Reading the interface of a minibinder for a phage XkdN-like protein

The surface covered by this binder lay mostly across helices of the target, a phage XkdN-like protein from Peptostreptococcaceae, and extended onto a neighbouring strand and loops. It combined nonpolar leucine, valine and proline side chains with a tyrosine, asparagines, acidic residues, an arginine and several lysines.

Target sequence: MADVNITKNEEFEDIQNEDVQDGSKMTLEDFLASHTVENLTEEIVLNERLKDFKFKIGSMTKDELEKYQKLCVIRDKKGNVLKQDSMKFSELVIVNHLLYPNFKSQEFLQKLGVNTPAQGLSKVLKVGEITALSDRIMKFNGFDEDFEDIRAKAKN

Starting binder, 68 residues: MDVDNMTDEEILAFASKYPNKNALKQIEGYLDLARDDKMSEETKKYFRQLAKEEYEEAKKEDEEAKKQ

Structure prediction before any mutation:
């Protein structure tokens, strides 16, 4: 079981260091400005079946997560809410926030013999692995609360 | 009209007239993501393609519903 560890580039206790009073200092502020959270990545091993492979996961904002929740509301043709498509939510998170492998890459999809990112995911990952990978991406990005609730939320 | 030559505003305007309101909500969501400046150009293209596919399906359903 792989641990998410994003503390390598975080020095948050150093932010309150009084040494930043010198105006010539190349400081924690300079470091943080060039290492913002949108550039954070992590390589993970998902499970025992895939122990020889590392997935590279990336950043995701709360705004993006909420927009995915909105997209995953299933409606009838008159627009009435029926349910949430939690698998589509997991697929959106993976397709757009997994840096390697890149399921938007036409070259990769051609190697898999499929036409769409969702088909690509189904070709190489079991259903539970799709859910687990999306949870790891959400956890890396600080959404470490009830993932099933996050996937099931309706957004109108 | 050929969806590949339509603006986002045209897609929404025509889609709002089709009876499939689920498709309209999906198109709105995809285009909202495609306009997000924080998204890469690859990701914006991905969401625009999804919007176009939803539009074509809704249009096809409308055309089939009008046949008697």
């Amino acid at each position: 079981m792989a641990d998410v560890n994003i503390t390598k580039n975080e020095e948050f206790e150093d932010i309150q260091n009084e040494d930043v009073q010198d105006g010539s200092k190349m400081t924690l502020e300079d470091f943080l400005a060039s290492h913002t959270v949108e550039n954070l990545t992590e390589e993970i091993v998902l499970n025992e079946r895939l122990k020889d492979f590392k997935f590279k996961i990336g950043s995701m904002t709360k705004d993006e997560l909420e927009k995915y929740q909105k997209l995953c509301v299933i409606r009838d043709k008159k627009g009435n809410v029926l349910k949430q498509d939690s698998m589509k939510f997991s697929e959106l998170v993976i397709v757009n926030h997994l840096l390697y492998p890149n399921f938007k890459s036409q070259e990769f999809l051609q190697k898999l013999g499929v036409n769409t990112p969702a088909q690509g995911l189904s070709k190489v990952l079991k259903v539970g692995e799709i859910t687990a990978l999306s949870d790891r991406i959400m956890k890396f990005n600080g959404f470490d609360e009830d993932f099933e609730d996050i996937r099931a939320k309706a957004k109108n | 009209m050929d969806v590949d030559n339509m603006t986002d505003e045209e897609i929404l305007a025509f889609a709002s007239k089709y009876p499939n309101k689920n498709a309209l909500k999906q198109i709105e969501g995809y285009l909202d993501l495609a306009r997000d400046d924080k998204m890469s150009e690859e990701t914006k293209k991905y969401f625009r393609q999804l919007a176009k596919e939803e539009y074509e399906e809704a249009k096809k359903e409308d055309e089939e519903a009008k046949k008697q």

All structures and outcomes described here were computed, and none was measured in an experiment.

At the start, the binder's second helix ran along the target from Lys67 to Lys78, while its third helix covered the region around target Leu92, Asn96 and Lys104. A script chose the replacements. Each variant was made from, and compared with, the best design up to that point, called the parent sequence.

1. K25E/E42Q/F47Y gave a large predicted loss. In the parent, binder Lys25 had rested against target Arg75, Glu42 had hydrogen-bonded to target Asn102 and touched Lys104, and Phe47 had lain against target Leu92 and Asn96. The variant could not be placed reliably on the target. Removing a negative charge beside a lysine, or adding a hydroxyl to a packed ring, may have been costly, but the three effects could not be separated.

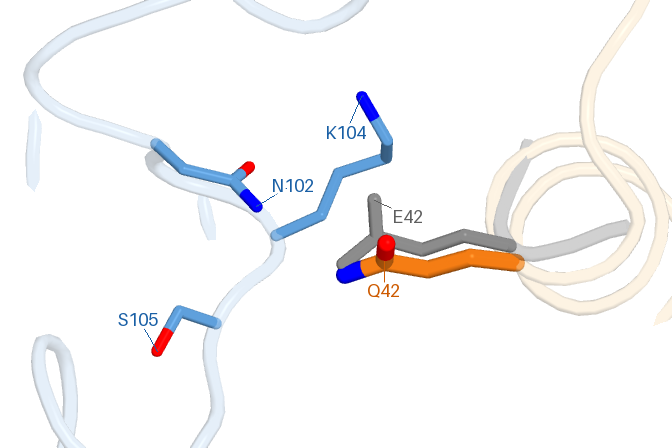
E42Q near target Asn102, Lys104 and Ser105, with the variant laid onto the parent's pose; in close-ups the old side chain is gray, the new one orange and the target's residues blue. Here and below, any dashes link polar atoms that lie close in one sampled model; the text counts only contacts that most of the models share.

2. K25I was superior by the score and became the parent sequence. Like the lysine before it, Ile25 in the binder's second helix leaned on target Arg75. Nearby, binder Asn20 gained contact with target Lys77, and binder Asn22 lost its hydrogen bond to the Arg75 backbone. Isoleucine plausibly preserved the packing while removing a positive charge from beside the arginine.

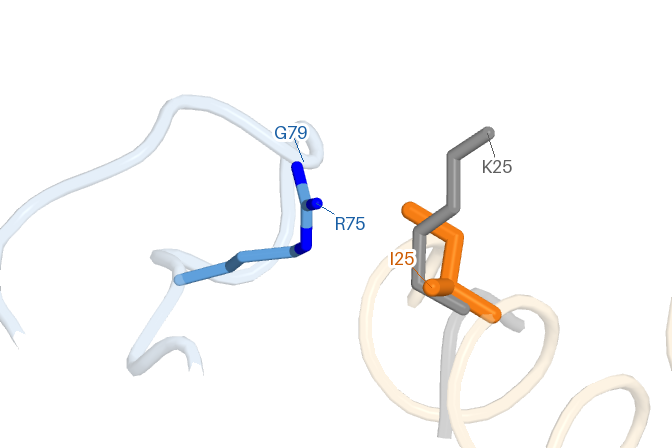
K25I beside target Arg75 and Gly79.

3. N5K was predicted to be harmless, but brought no gain and was set aside. Neither asparagine nor lysine at this binder loop position made lasting contact with the target, which fitted the unchanged result.

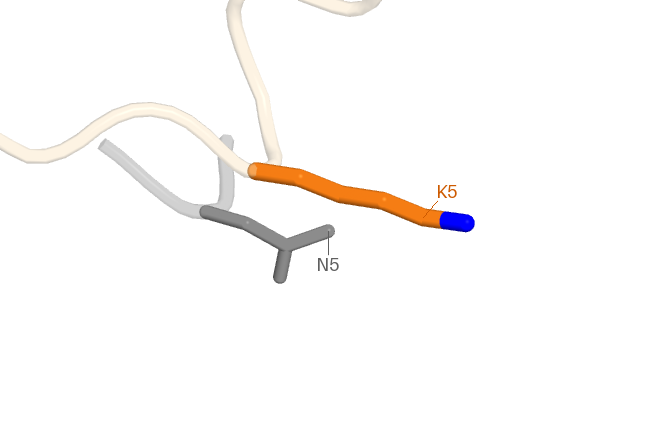
N5K, with no target residue close enough to be drawn.

4. For K21Q/Q26M/E42Q, the predicted effect was strongly negative. Binder Lys21 had shared a backbone hydrogen bond with target Lys77, and binder Gln26 had hydrogen-bonded to target Lys88 and the backbone of Leu71. No dependable arrangement of the complex remained. Methionine lacks the amide that made the Gln26 bonds, and binder position 42 again lost its charge beside target Lys104, so there was more than one possible cause.

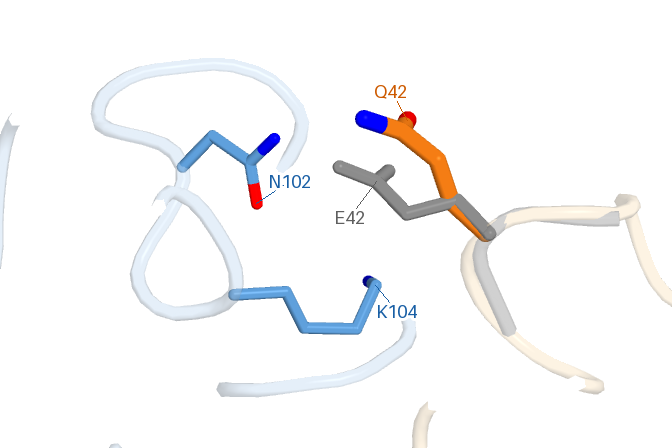
E42Q near target Asn102 and Lys104, with the variant laid onto the parent's pose.

5. With Q26N alone, the modelled interaction got much weaker, and the binder's placement became uncertain. Asparagine keeps the amide of glutamine on a side chain one carbon shorter. From the second helix, it probably could not reach both the target's Leu71 backbone and Lys88, and this parent appeared to depend on those hydrogen bonds.

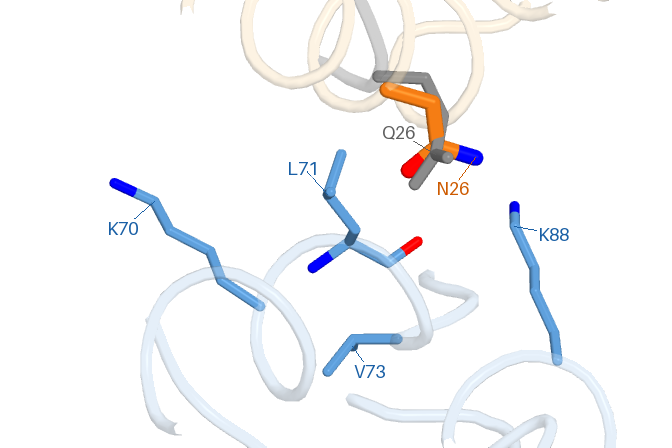
Q26N among target Lys70, Leu71, Val73 and Lys88.

6. L33P left the prediction about level and was not kept. Binder Leu33, late in the second helix, had covered target Lys67, Tyr68 and Leu71, whereas proline made no persistent contact. Other contacts shifted: binder Gln26 lost its bond to target Lys88, while binder Asn22 and Thr43 gained hydrogen bonds to the target's Arg75 backbone and Lys104, respectively. Binder Asp36 also no longer sat near the like charge of target Asp63. These exchanges may have cancelled out, even though proline usually disturbs a helix.

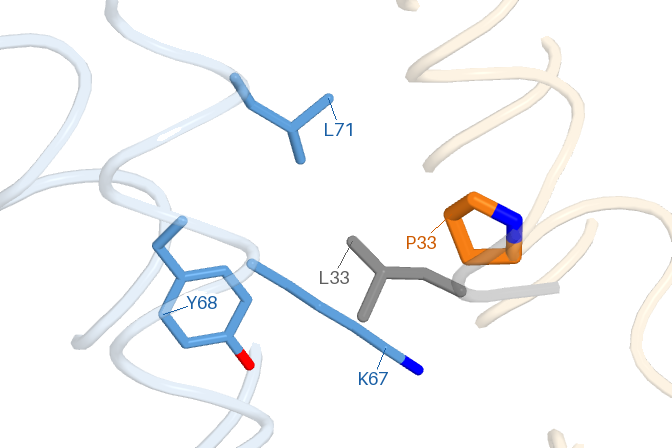
L33P facing target Lys67, Tyr68 and Leu71.

7. N22E/I25W/L33D was far inferior by the score. Binder Asn22 and Ile25 had both touched target Arg75, and no trustworthy model showed what replaced those contacts. Tryptophan may have been too bulky, or aspartate may have brought a charge too close to target Tyr68 and Leu71. Losing the Leu33 contacts seemed an insufficient explanation, since variant 6 had tolerated that.

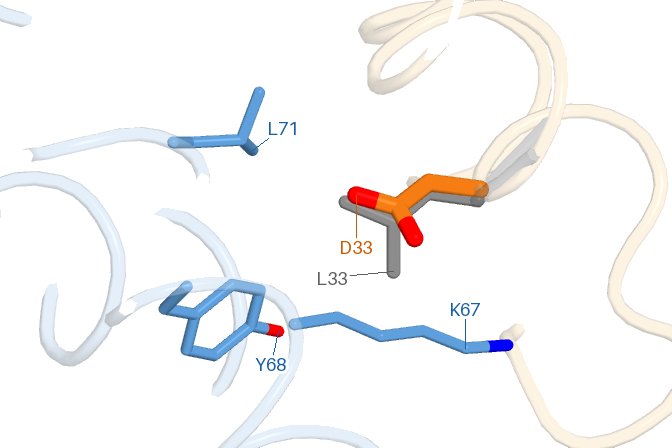
L33D near target Lys67, Tyr68 and Leu71, with the variant laid onto the parent's pose.

8. P19Y/N20Y/Y30V was predicted to be very harmful. The binder's loop residues Pro19 and Asn20 had lain by target Lys77, while its Tyr30 had pressed against target Leu71 and hydrogen-bonded to Lys88. The variant found no well-defined position. Valine has neither the reach nor the hydroxyl of tyrosine, which offered one explanation, although the two new rings in the loop could also have interfered.

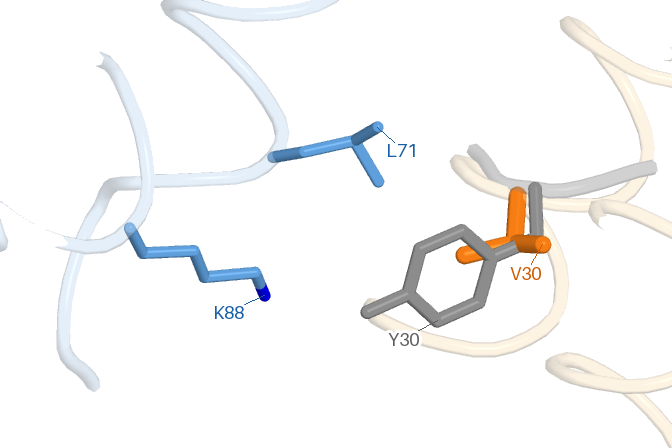
Y30V near target Leu71 and Lys88, with the variant laid onto the parent's pose.

9. N5K/Q26N/G29I produced a predicted gain, and all three replacements joined K25I in the parent sequence. Binder Gly29 had only grazed target Leu71, but isoleucine reached from the second helix to Lys67, Lys70 and Leu71. Binder Asn26 touched Leu71 without the hydrogen bonds of glutamine, and Lys5 still had no lasting contact. Elsewhere, binder Asn22 gained a hydrogen bond to target Arg75, and binder Lys21 let go of target Lys77 and Lys78. Since N5K alone had been neutral and Q26N alone very harmful, Ile29 was the likely source of the gain. Lysines have long hydrocarbon stems, which together with a leucine can cradle a nonpolar side chain.

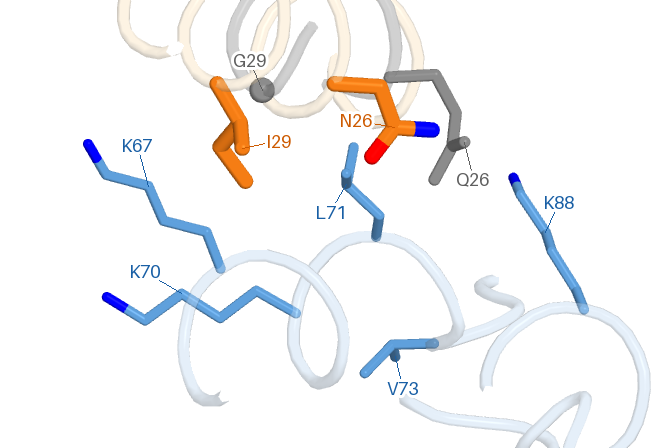
Q26N and G29I with target Lys67, Lys70, Leu71, Val73 and Lys88.

10. The predicted effect of N26K was neutral, so Asn26 stayed. The binder's new lysine maintained the contact with target Leu71, although it placed a positive charge near target Lys88. With Ile29 present, position 26 apparently did not need an amide.

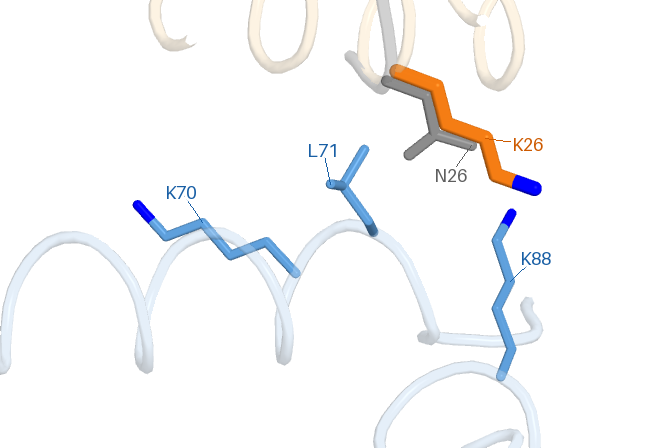
N26K beside target Lys70, Leu71 and Lys88.

11. I29L made the modelled interaction weaker. Binder Leu29 met the same target residues as isoleucine, namely Lys67, Lys70 and Leu71, so the contacts did not explain the loss. The two side chains are equal in size but branch at different carbons, and leucine may have fitted less closely.

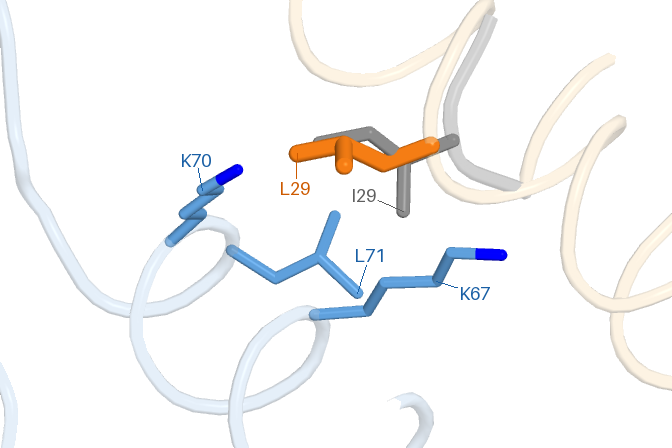
I29L against target Lys67, Lys70 and Leu71.

12. I29G brought a large predicted loss. Returning to glycine removed the binder side chain that had lain among target Lys67, Lys70 and Leu71, and the complex could no longer be modelled with confidence. This reversal isolated Ile29 as necessary for the gain in variant 9. Besides giving up packing, the flexible glycine may have loosened the helix.

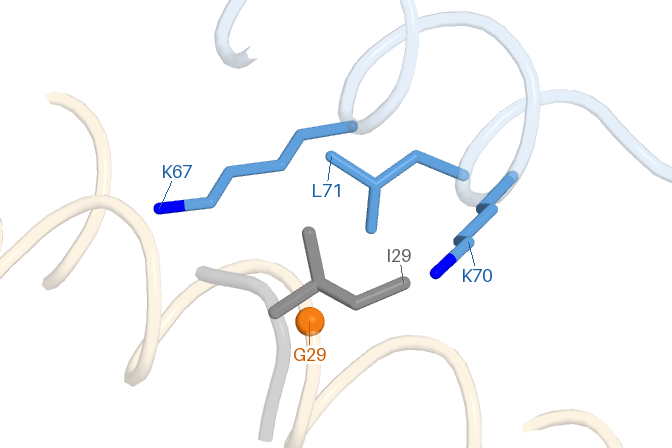
I29G opposite target Lys67, Lys70 and Leu71.

13. Y30L/T43I/F47N had a strongly negative predicted effect. In the parent, binder Tyr30 had contacted target Leu71; in the third helix, Thr43 had brushed target Asn96 and Lys104, and Phe47 had rested on Asn96. No reliable placement emerged for the variant. Losing an aromatic ring from each of two helices could have undermined the packing, but no single replacement could be blamed.

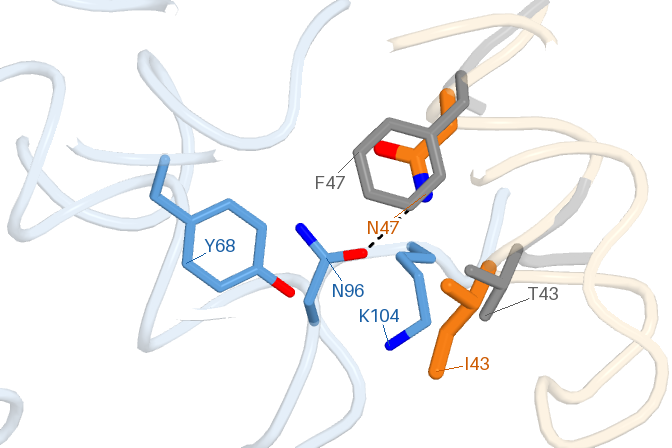
T43I and F47N near target Tyr68, Asn96 and Lys104.

14. L33Y was far inferior to the parent by the score. Binder Leu33 had been lying against target Lys67, and with tyrosine the binder had no settled position. Because the smaller proline had been tolerated, albeit in an earlier parent, crowding by the large ring seemed a better explanation than a strict need for leucine.

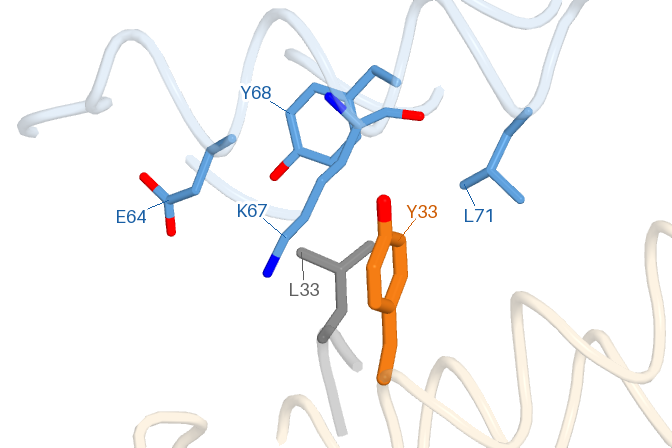
L33Y among target Glu64, Lys67, Tyr68 and Leu71.

15. After E42Y, the modelled interaction became much weaker. Glu42 in the binder's third helix had hydrogen-bonded to target Asn102 and lain against Lys104; the variant yielded no convincing complex. A carboxylate accepts hydrogen bonds and complements a nearby lysine, so a bulky neutral ring was probably a poor substitute. The result was consistent with E42Q contributing to the losses in variants 1 and 4, though it did not establish that.

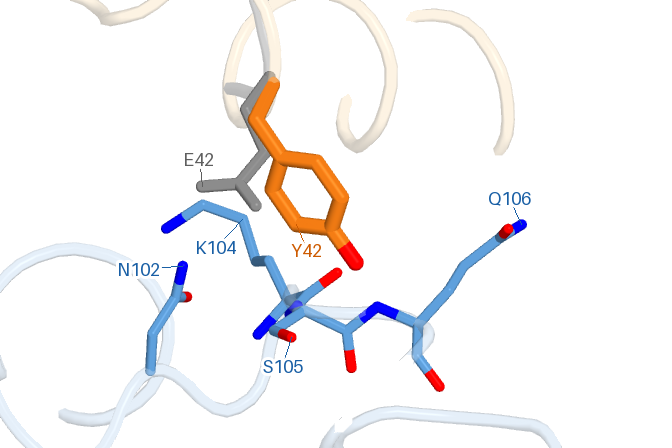
E42Y near target Asn102, Lys104, Ser105 and Gln106, with the variant laid onto the parent's pose.

16. T43N was predicted to be helpful and was carried into the parent sequence. Where threonine had made only glancing contact, binder Asn43 settled against target Asn96 and hydrogen-bonded to its backbone and to target Lys104. Binder Leu33 and Asp36 also gained contact with target Glu64, while binder Asn22 lost its hydrogen bond to target Arg75. The amide of asparagine reaches farther than the hydroxyl of threonine and has separate donor and acceptor groups, which probably let it bridge the two polar partners.

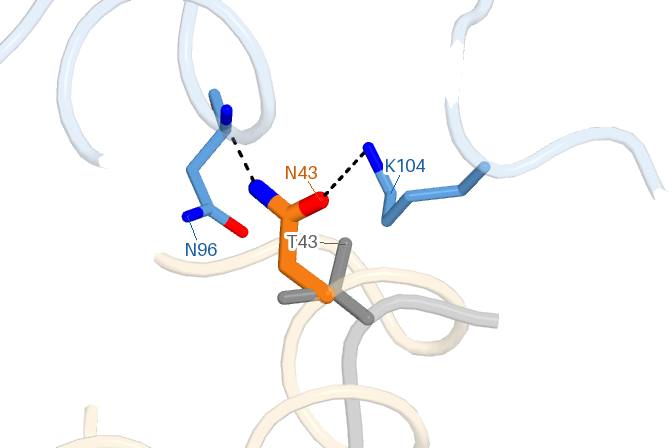
T43N with target Asn96 and Lys104.

17. I25F/N26P/K38D resulted in a large predicted loss, and the binder sat differently on the target. Binder Ile25 had skimmed target Arg75, but Phe25 lay against target Glu91, Leu92, Val95 and Pro117. Binder Pro26 still touched target Leu71, while Asp38 in the loop lost the faint contacts of lysine with target Glu38, Thr61 and Glu64. Proline may have distorted the second helix, or aspartate may have been repelled by the glutamates. New packing at one position evidently did not ensure a better interface overall.

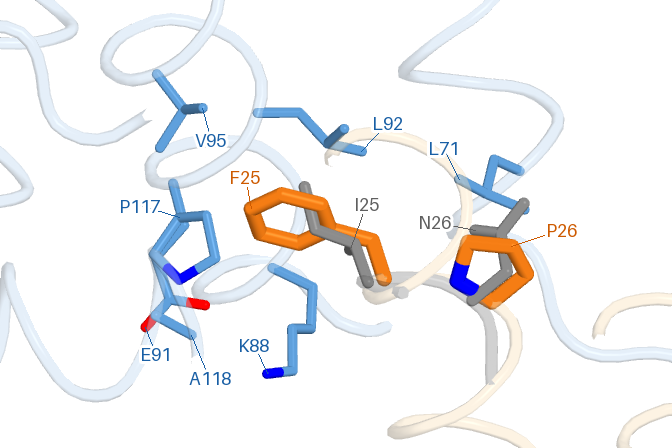
I25F and N26P with target Leu71, Lys88, Glu91, Leu92, Val95 and Pro117, the parent binder being laid onto the new pose.

18. P19E made essentially no predicted difference and was not adopted. Both side chains at this binder loop position only skirted target Lys77, and binder Lys21 regained contact with target Lys78. The glutamate formed no salt bridge, suggesting that an opposite charge merely in the neighbourhood added little.

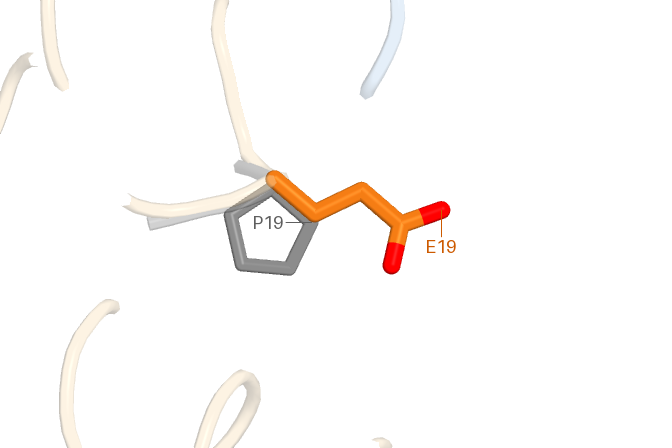
P19E, with no target residue near enough to be drawn.

19. I29V was about equal by the score, and the parent kept isoleucine. Binder Val29 retained the contacts with target Lys67, Lys70 and Leu71, and binder Lys21 picked up contact with target Lys78. Valine and isoleucine both branch at the first side-chain carbon, the beta carbon, whereas leucine branches farther out. Taken with variants 11 and 12, this suggested that nonpolar bulk close to the backbone mattered more than length.

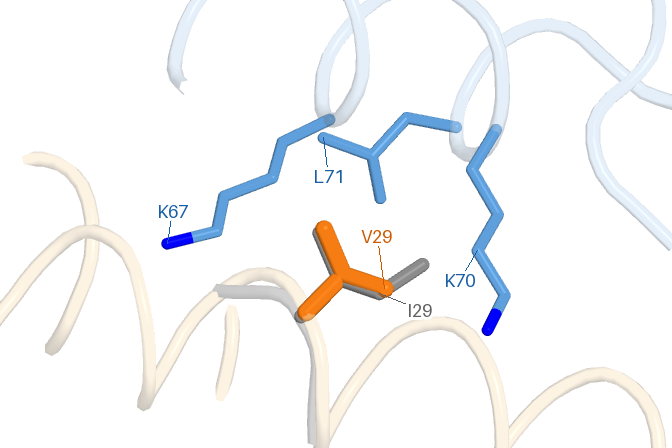
I29V against target Lys67, Lys70 and Leu71.

The best design overall was variant 16, which carried N5K/K25I/Q26N/G29I/T43N. It was far superior to the starting binder by the score, and its interface was predicted with confidence.

Final sequence: MDVDKMTDEEILAFASKYPNKNALINIEIYLDLARDDKMSEENKKYFRQLAKEEYEEAKKEDEEAKKQ

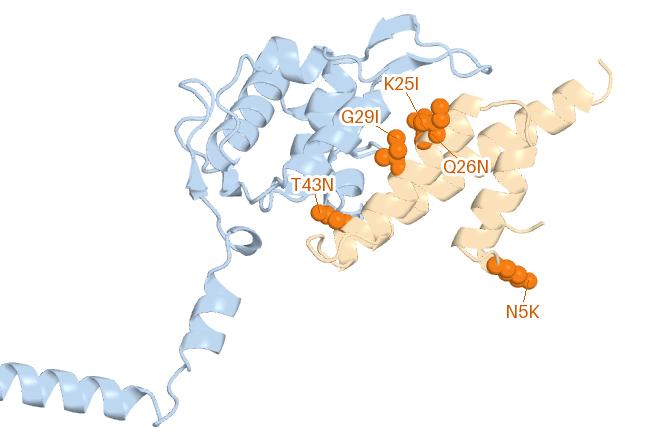
The whole final complex, with the target pale blue, the binder pale orange and the side chains that differ from the start shown as orange spheres.

For this target, the predictions favored nonpolar packing from the binder's second helix and well-placed hydrogen bonds from its third. Binder position 29 did best with a beta-branched nonpolar residue, isoleucine or valine, against target Lys67, Lys70 and Leu71. Position 25 preferred isoleucine to lysine beside target Arg75. Position 26 did not tolerate shortening of its glutamine while position 29 was glycine, but accepted asparagine or lysine once Ile29 was present. On the third helix, the favored residues were Glu42, facing target Asn102 and Lys104, and Asn43, bridging target Asn96 and Lys104.

Aromatic residues completed the modelled interface: binder Tyr30 on target Leu71, Tyr46 on target Val95, Asn96, Lys104 and Pro117, and Phe47 on target Tyr68 and Asn96. None was replaced on its own, so their individual importance remained an inference. The replacements tried singly at binder loop positions 5 and 19 mattered little. The predictions argued against glycine or leucine at binder position 29 and tyrosine at 33 or 42, and, less directly, against removing the charge of Glu42 or the rings of Tyr30 and Phe47.